A binder for this site must cover exposed hydrophobic side chains while accommodating charges of both signs beside them. The target, a bacterial polymerase beta nucleotidyltransferase domain-containing protein, presents a helical surface of leucine, phenylalanine and lysine that runs into an acidic loop.

Target sequence: MRISPYLQNLFKQIVSDKLPNAHIILFGSRVYDNKFGGDFDLAIKGNFKERDFKNMQTYFFKQLLLKDLDLPIDLINYNQTNGLFKQEINKGVEL

Starting minibinder, 92 residues: MSKEEEILREAIRRLEKWQKEINVEVEFKDNKLTIRSNKNGEKTVKEAESDDPIELLDFLIAQLAQSEEMRSKREFLKDLLIEAEKEMREAQ

This is the structural model for those sequences.
């Protein structure tokens, strides 16, 4: 898994500010150590409505901007994914 | 016009200085904010609709902060957000 402990804790803190019981699953290229670059693919899993996810999403990118972090992040609402996509996400690592 | 709408429109006005350089157009009409970009012939459209202009401002800044088009202008985006939050605090 290619993510620093600092970023793991930061993403967990930012998401929990708006969705306190949500889980973050890192999936895609950053799961594999033999790949360079690529987006941080973060699936957000929990009991929340789409509006609450959108509110968290806006907050997330505002927080990164305020912290001067220019990171390629892709936030996914797990609750809005089909079964095939869920299979890919479920191969990831919970942060 | 509400104070919140004034804040949103001022942010859009300040962004207009850069729209040609960054190939991004922003429109606010009838409670809908539309962000149009055209990079290398690829056109994208991002929209939000809300009766709360601050929700639209937050959407605008967050979308631009994610965009490749605004990478060179992230300090400008940060300044827009900080000034808007300051004006909201002073209006309370």
């Amino acid at each position: 898994m290619r993510i620093s402990p600092y970023l793991q804790n930061l993403f967990k803190q930012i998401v929990s500010d708006k969705l306190p019981n949500a889980h973050i699953i890192l999936f895609g290229s950053r799961v594999y150590d033999n790949k360079f670059g690529g987006d941080f693919d973060l699936a957000i899993k929990g009991n929340f409505k789409e509006r609450d996810f959108k509110n968290m999403q806006t907050y997330f990118f505002k927080q990164l901007l305020l912290k001067d972090l220019d990171l390629p992040i892709d936030l996914i609402n797990y609750n809005q994914t089909n079964g095939l996509f869920k299979q890919e996400i479920n191969k990831g690592v919970e942060l | 016009m509400s104070k919140e709408e004034e804040i949103l429109r001022e942010a859009i006005r300040r962004l207009e200085k850069w729209q040609k350089e960054i190939n991004v157009e922003v429109e606010f009409k009838d409670n809908k904010l539309t962000i149009r970009s055209n990079k290398n012939g690829e056109k994208t459209v991002k929209e939000a609709e809300s009766d709360d202009p601050i929700e639209l401002l937050d959407f605008l800044i967050a979308q631009l902060a994610q965009s490749e088009e605004m990478r060179s202008k992230r300090e400008f985006l940060k300044d827009l957000l900080i000034e808007a939050e300051k004006e909201m605090r002073e209006a309370q």

All structures and binding effects described here, however plausible, were computed and not measured. In the starting model, the binder's second and third helices covered target Thr58, Phe61, Lys62, Leu65 and Leu66, while basic binder residues met target Asp68 and Asp70. Each mutant was compared with its parent sequence, the best design at that point.

## Mutant 1: Arg74Tyr

With Arg74Tyr, the binder was predicted to bind far less readily. In the parent sequence, Arg74 on the third helix lay against target Leu65 and Asp70, formed a salt bridge with Asp70 and hydrogen-bonded to the Leu69 backbone. The mutant could not be placed reliably, probably because a neutral ring cannot reproduce the guanidinium group's combination of charge and hydrogen bonding. Arg74 was retained.

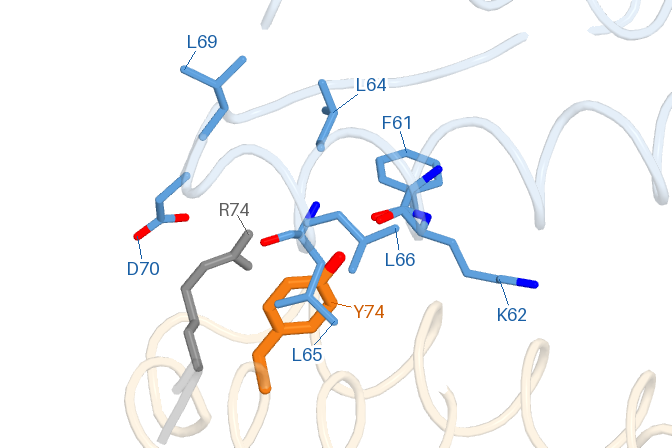
Arg74Tyr overlaid on the parent pose, with the old side chain gray, the new one orange and target residues, including Leu65, Leu69 and Asp70, blue. In every panel, a dashed line is a polar contact in that particular model; a bond that most other predictions lack is treated as absent in the text.

## Mutant 2: Glu55Thr and Leu81Glu

Carrying Glu55Thr and Leu81Glu, the binder was severely impaired in predicted binding, and both were discarded. Glu55 on the second helix had paired with target Arg51, and Leu81 on the third had rested against target Lys62 and Leu66. No dependable complex emerged. A carboxylate beside Leu66 may have been costly to desolvate, although the two mutations were not separated.

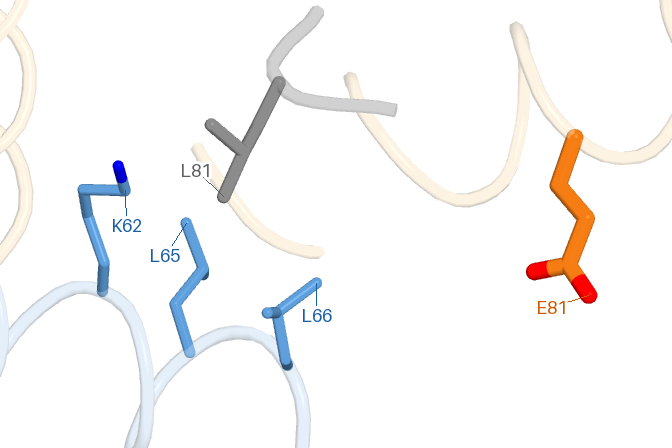
Leu81Glu superimposed on the parent pose beside target Lys62, Leu65 and Leu66.

## Mutant 3: Leu77Phe

The computed verdict on Leu77Phe was a large loss. Binder Leu77, on the third helix, had made a nonpolar contact with target Leu65, whereas the mutant had no well-defined binding mode. Because phenylalanine is also hydrophobic, its larger, flatter shape was the likely difficulty. The leucine stayed.

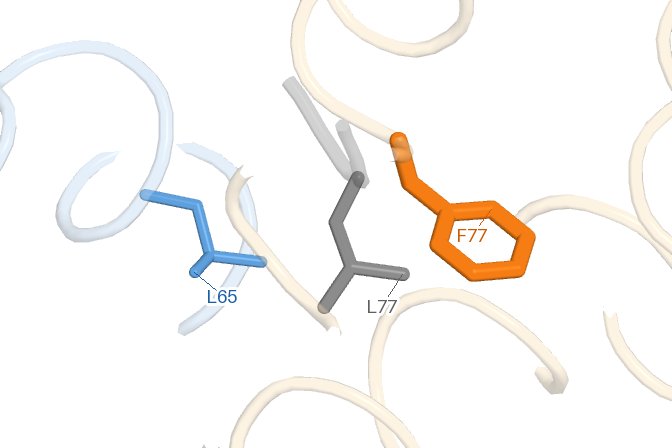
Leu77Phe with target Leu65.

## Mutant 4: Arg74Phe

With Arg74Phe in the binder, modelled binding worsened greatly, and the parent sequence was kept. The arginine's contacts with target Leu65, Leu69 and Asp70 gave way to an uncertain placement. As with tyrosine, the result suggested that aromatic surface could not replace polar bonds to the target loop.

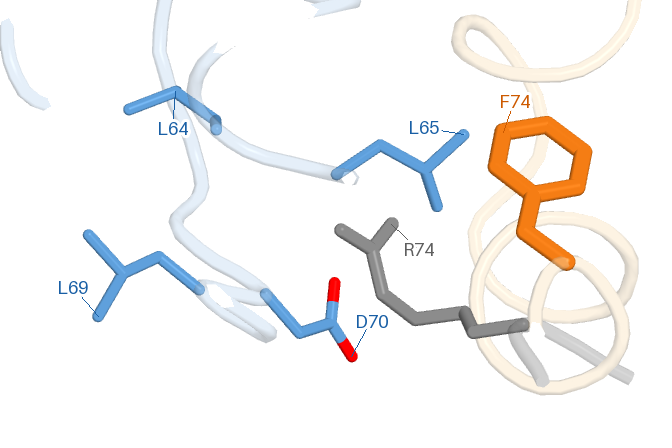
Arg74Phe with target Leu64, Leu65, Leu69 and Asp70.

## Mutant 5: Leu81Phe

Leu81Phe yielded a much looser predicted binder and was rejected. Binder Leu81 had fitted against target Lys62 and Leu66, but no convincing arrangement was found with phenylalanine. This position, one helical turn from binder Leu77, appeared similarly sensitive to shape even when hydrophobicity was preserved.

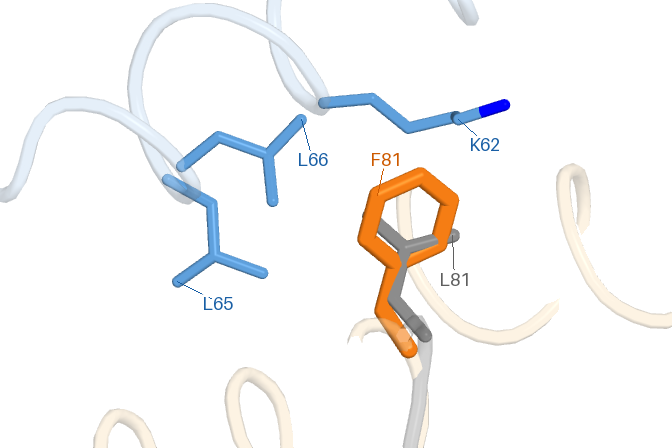
Leu81Phe beside target Lys62, Leu65 and Leu66.

## Mutant 6: Lys78Glu

Expected affinity after Lys78Glu stood far below that of the parent sequence. Lys78, on the third helix, had lain across target Leu65 and Leu66 and formed a salt bridge with Asp68. The mutant's position was unresolved, plausibly because charge reversal turned that attraction into repulsion. The lysine was kept.

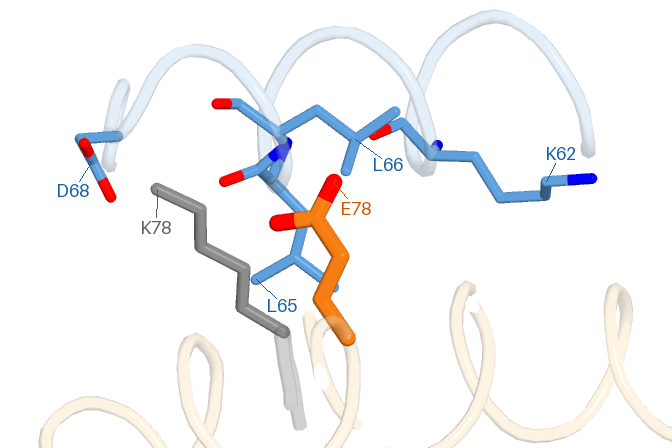
Lys78Glu overlaid on the parent pose with target Lys62, Leu65, Leu66 and Asp68.

## Mutant 7: Ala65Glu and Arg71Gln

Given Ala65Glu and Arg71Gln, the binder was expected to engage the target much less readily. Binder Ala65, on the second helix, had touched target Leu65, and Arg71, in the following loop, had paired with target Asp70. No reliable complex was obtained. Either a new charge against leucine or the loss of an ion pair could have been responsible, and neither mutation was adopted.

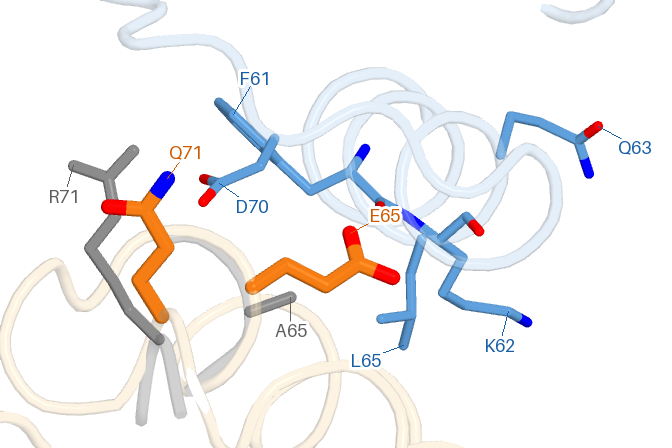
Ala65Glu and Arg71Gln superimposed on the parent pose, with target residues including Phe61, Leu65 and Asp70.

## Mutant 8: Ala65Trp

Bearing Ala65Trp, the binder was strongly impaired in computed binding relative to the parent sequence, which was retained. The alanine methyl group had sat against target Leu65, while the tryptophan mutant found no settled position. An indole was probably too large for so close an approach between helices.

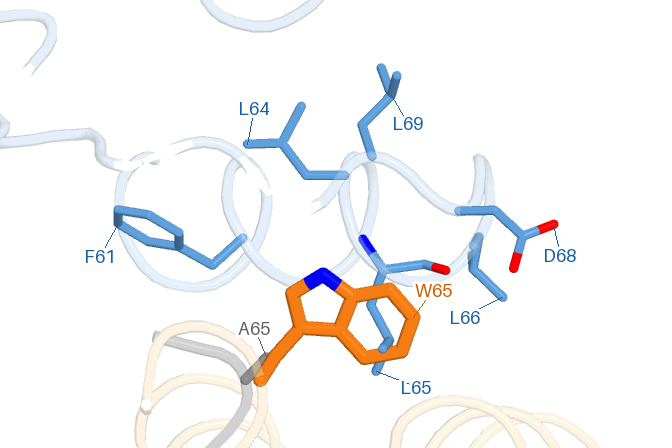
Ala65Trp overlaid on the parent pose, with target residues including Phe61, Leu64 and Leu65.

## Mutant 9: Leu33Val

For Leu33Val, the predicted verdict was a gain, and this mutant became the parent sequence. Neither side chain at this position on the binder's second strand made a persistent target contact. Elsewhere, the salt bridge from binder Glu55 to target Arg51 disappeared, suggesting that it was dispensable. The contacts did not explain the gain, although valine's preference for strands may have helped the fold.

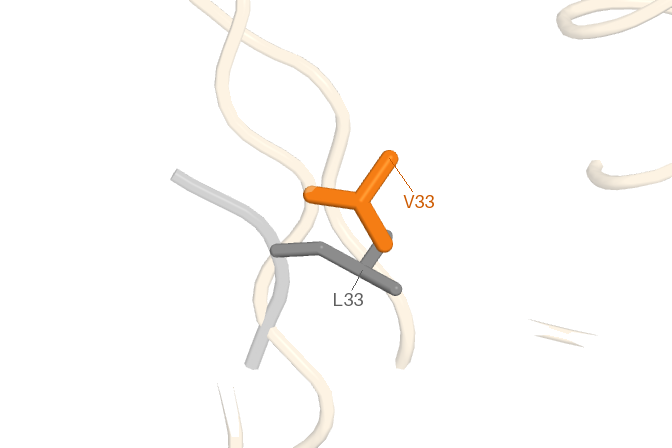
Leu33Val, with no target residue close enough to be drawn.

## Mutant 10: Asp58Ala and Ser67Ile

With Asp58Ala and Ser67Ile, predicted binding worsened sharply, and both were dropped. Asp58, on the binder's second helix, had leaned against target Lys62 and paired with its charge, whereas loop residue Ser67 had no lasting target contact. The mutant could not be positioned with confidence. Loss of the salt bridge was a reasonable explanation, but an effect of isoleucine on the loop was not excluded.

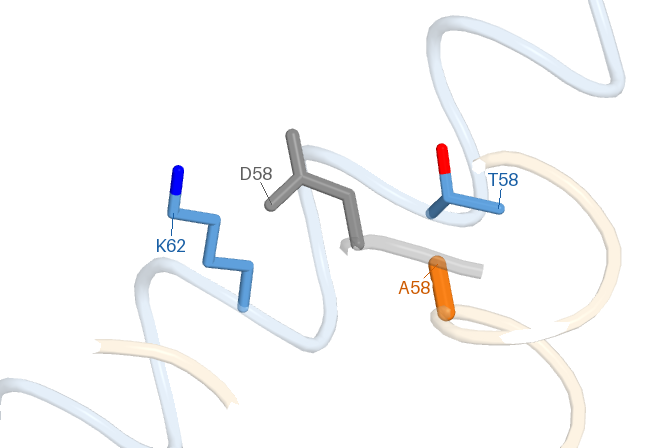
Asp58Ala with target Thr58 and Lys62.

## Mutant 11: Arg74Ala and Leu81Tyr

Applied together, Arg74Ala and Leu81Tyr yielded a far looser modelled binder with no trustworthy placement. Alanine removed the group that had bonded to target Leu69 and Asp70, and tyrosine put a ring where leucine had met target Lys62 and Leu66. Given the earlier single mutants at these positions, either might have sufficed. The parent sequence was unchanged.

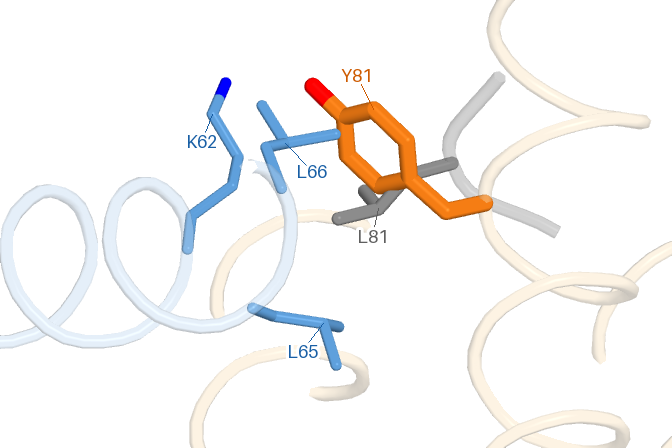
Leu81Tyr superimposed on the parent pose near target Lys62, Leu65 and Leu66.

## Mutant 12: Arg71Asn

Computed affinity after Arg71Asn stood below that of the parent sequence, so the arginine remained. Binder Arg71 had both lain against target Asp70 and formed a salt bridge with it, but the shorter, neutral asparagine only grazed that residue. Binder Glu55 regained its pairing with target Arg51, apparently without making up for the lost reach and charge.

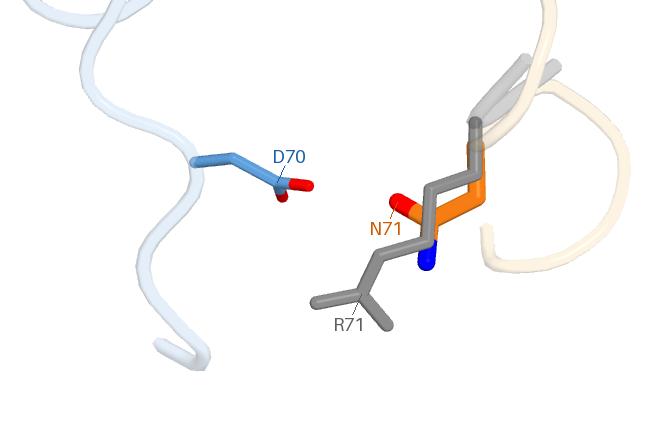
Arg71Asn with target Asp70.

## Mutant 13: Ser2Thr and Asp52Asn

With Ser2Thr and Asp52Asn, the binder was predicted to bind more readily, and both were carried forward. The two positions lay in binder loops and had no stable target contact before or after mutation. The interface therefore offered no explanation, and the benefit could not be assigned to either one.

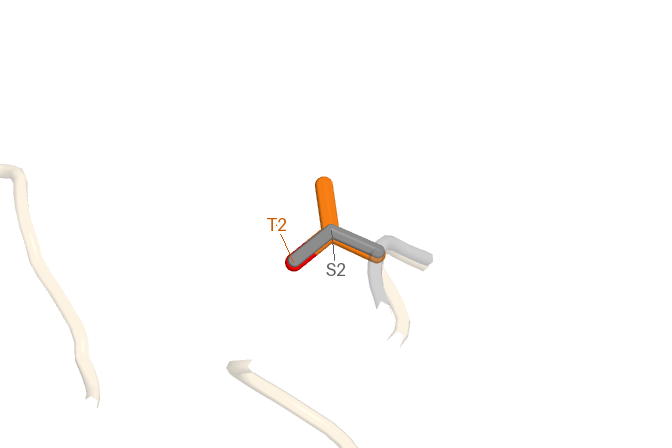
Ser2Thr, with no target residue near enough to appear.

## Mutant 14: Ala62Arg and Arg71Gln

Carrying Ala62Arg and Arg71Gln, the binder was greatly impaired in expected binding, and neither was kept. Ala62, on the second helix, had sat against target Thr58, while Arg71 had engaged target Asp70. The mutant lacked a credible bound arrangement. Crowding near Thr58 may have compounded the missing salt bridge, but Ala62Arg was not examined alone.

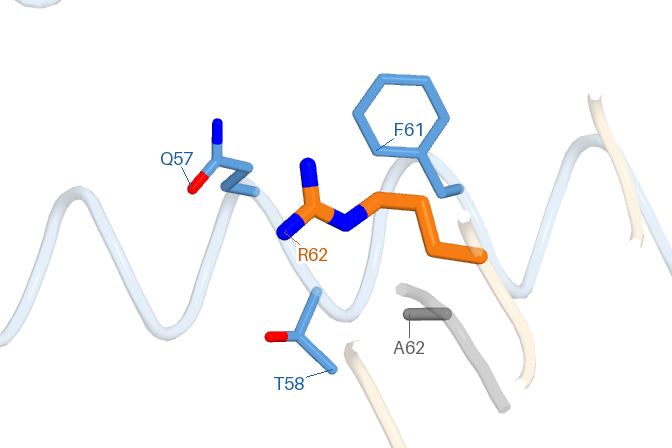
Ala62Arg with target Gln57, Thr58 and Phe61.

## Mutant 15: Lys17Pro and Glu68Pro

Lys17Pro with Glu68Pro registered a computed gain, and both entered the parent sequence. Neither binder position 17, in the first helix, nor 68, in the loop after the second, touched the target consistently in either form. Binder Ala65 lost its contact with target Leu65, which did not account for the gain. Proline restricts the backbone and might have stiffened the loop, but it usually disrupts helices, and the individual effects remained unknown.

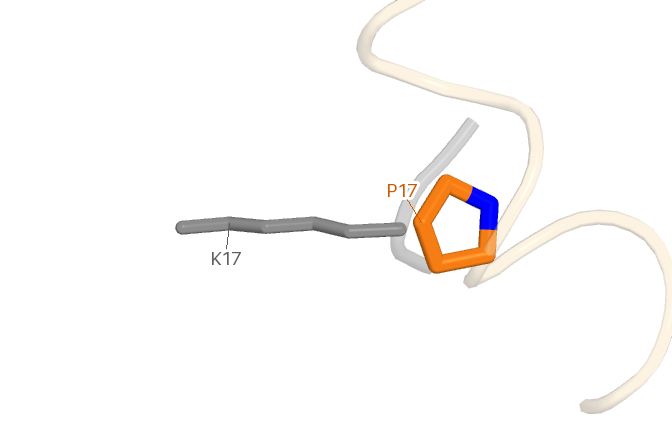
Lys17Pro, with no target residue within drawing distance.

## Mutant 16: Gln19Leu

With Gln19Leu in the binder, modelled binding improved, and the mutation was adopted. Neither glutamine nor leucine at this first-helix position maintained contact with the target. Any benefit was presumably indirect, perhaps through leucine's helical preference or better packing within the binder.

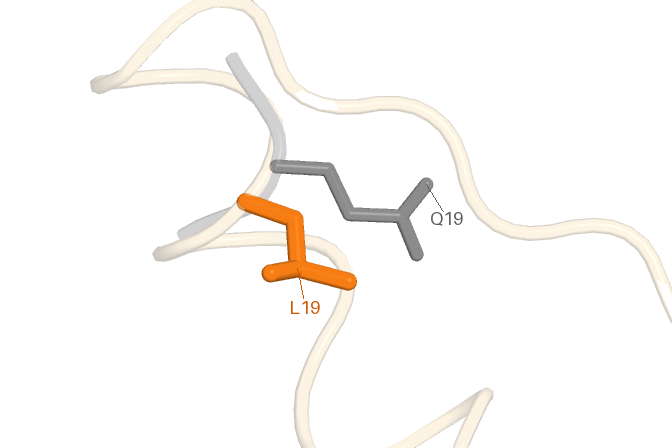
Gln19Leu, with no target residue close enough to be shown.

## Mutant 17: Lys78Glu

Lys78Glu, applied to the updated parent sequence, yielded a far looser predicted binder and was again rejected. This time the contacts could be compared: glutamate still lay against target Leu65 and Leu66, but the salt bridge to Asp68 became a close approach of negative charges.

Elsewhere, binder Ala65 regained target Leu65, binder Glu85 paired with target Lys62, and binder Glu75 was no longer close to Asp68. The large loss despite these adjustments pointed to the importance of charge at position 78.

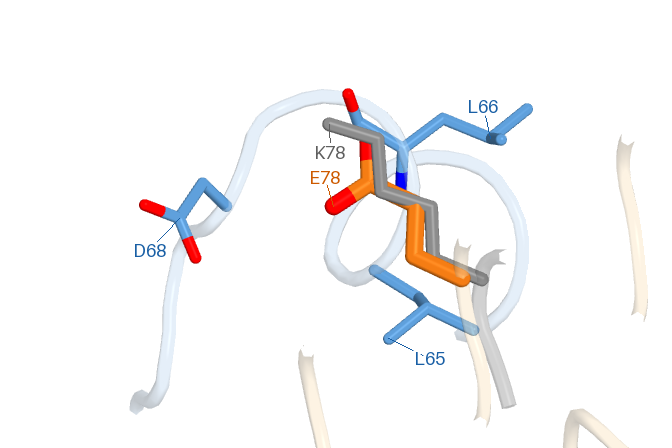
Lys78Glu with target Leu65, Leu66 and Asp68.

## Mutant 18: Gln66Ile

Predicted affinity after Gln66Ile stood about level with that of the parent sequence, which was retained. Both side chains at this second-helix position rested on target Phe61, although binder Leu81 lost contact with target Lys62 in the mutant. The aromatic ring seemed to accept either partner, with no net reward for added hydrophobicity.

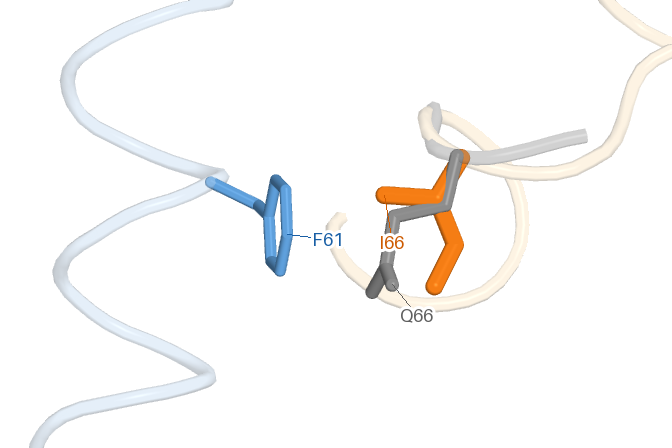
Gln66Ile with target Phe61.

## Final design and site preferences

The best design was mutant 16, whose predicted binding was far better than that of the starting minibinder. It combined Ser2Thr, Lys17Pro, Gln19Leu, Leu33Val, Asp52Asn and Glu68Pro, and its interface was modelled with confidence.

Final sequence: MTKEEEILREAIRRLEPWLKEINVEVEFKDNKVTIRSNKNGEKTVKEAESDNPIELLDFLIAQLAQSPEMRSKREFLKDLLIEAEKEMREAQ

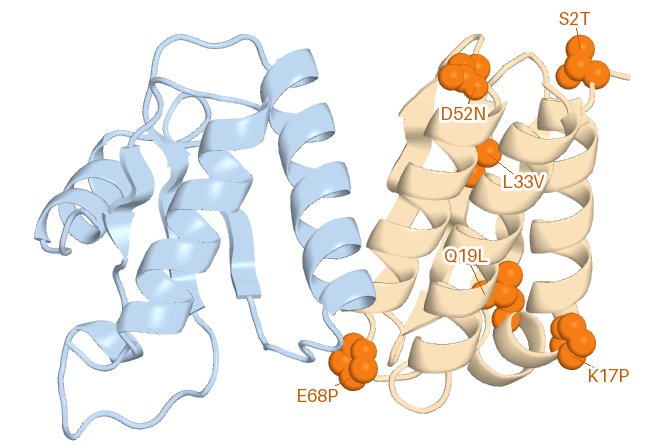
The final complex, with the target pale blue, the binder pale orange and side chains that differ from the start as orange spheres.

Every gain arose at positions without steady target contact, so the predictions favored preserving the central interface while varying the scaffold around it. They favored long, basic binder side chains facing the acidic loop: Arg71 and Arg74 at target Asp70, with Arg74 also reaching the Leu69 backbone, and Lys78 crossing the target leucines to Asp68. Binder Asp58 supplied the opposite charge for target Lys62, although it was changed only in a double mutant.

On the target helix, the predictions favored aliphatic packing, with binder Leu77 against target Leu65 and binder Leu81 against target Lys62 and Leu66. Alanine was preferred at binder position 65 and, less certainly, at 62, while position 66 accepted glutamine or isoleucine against target Phe61. The changes to avoid, by these predictions, were aromatic rings at binder positions 65, 74, 77 and 81, a short neutral side chain at 71, and a negative charge at 78.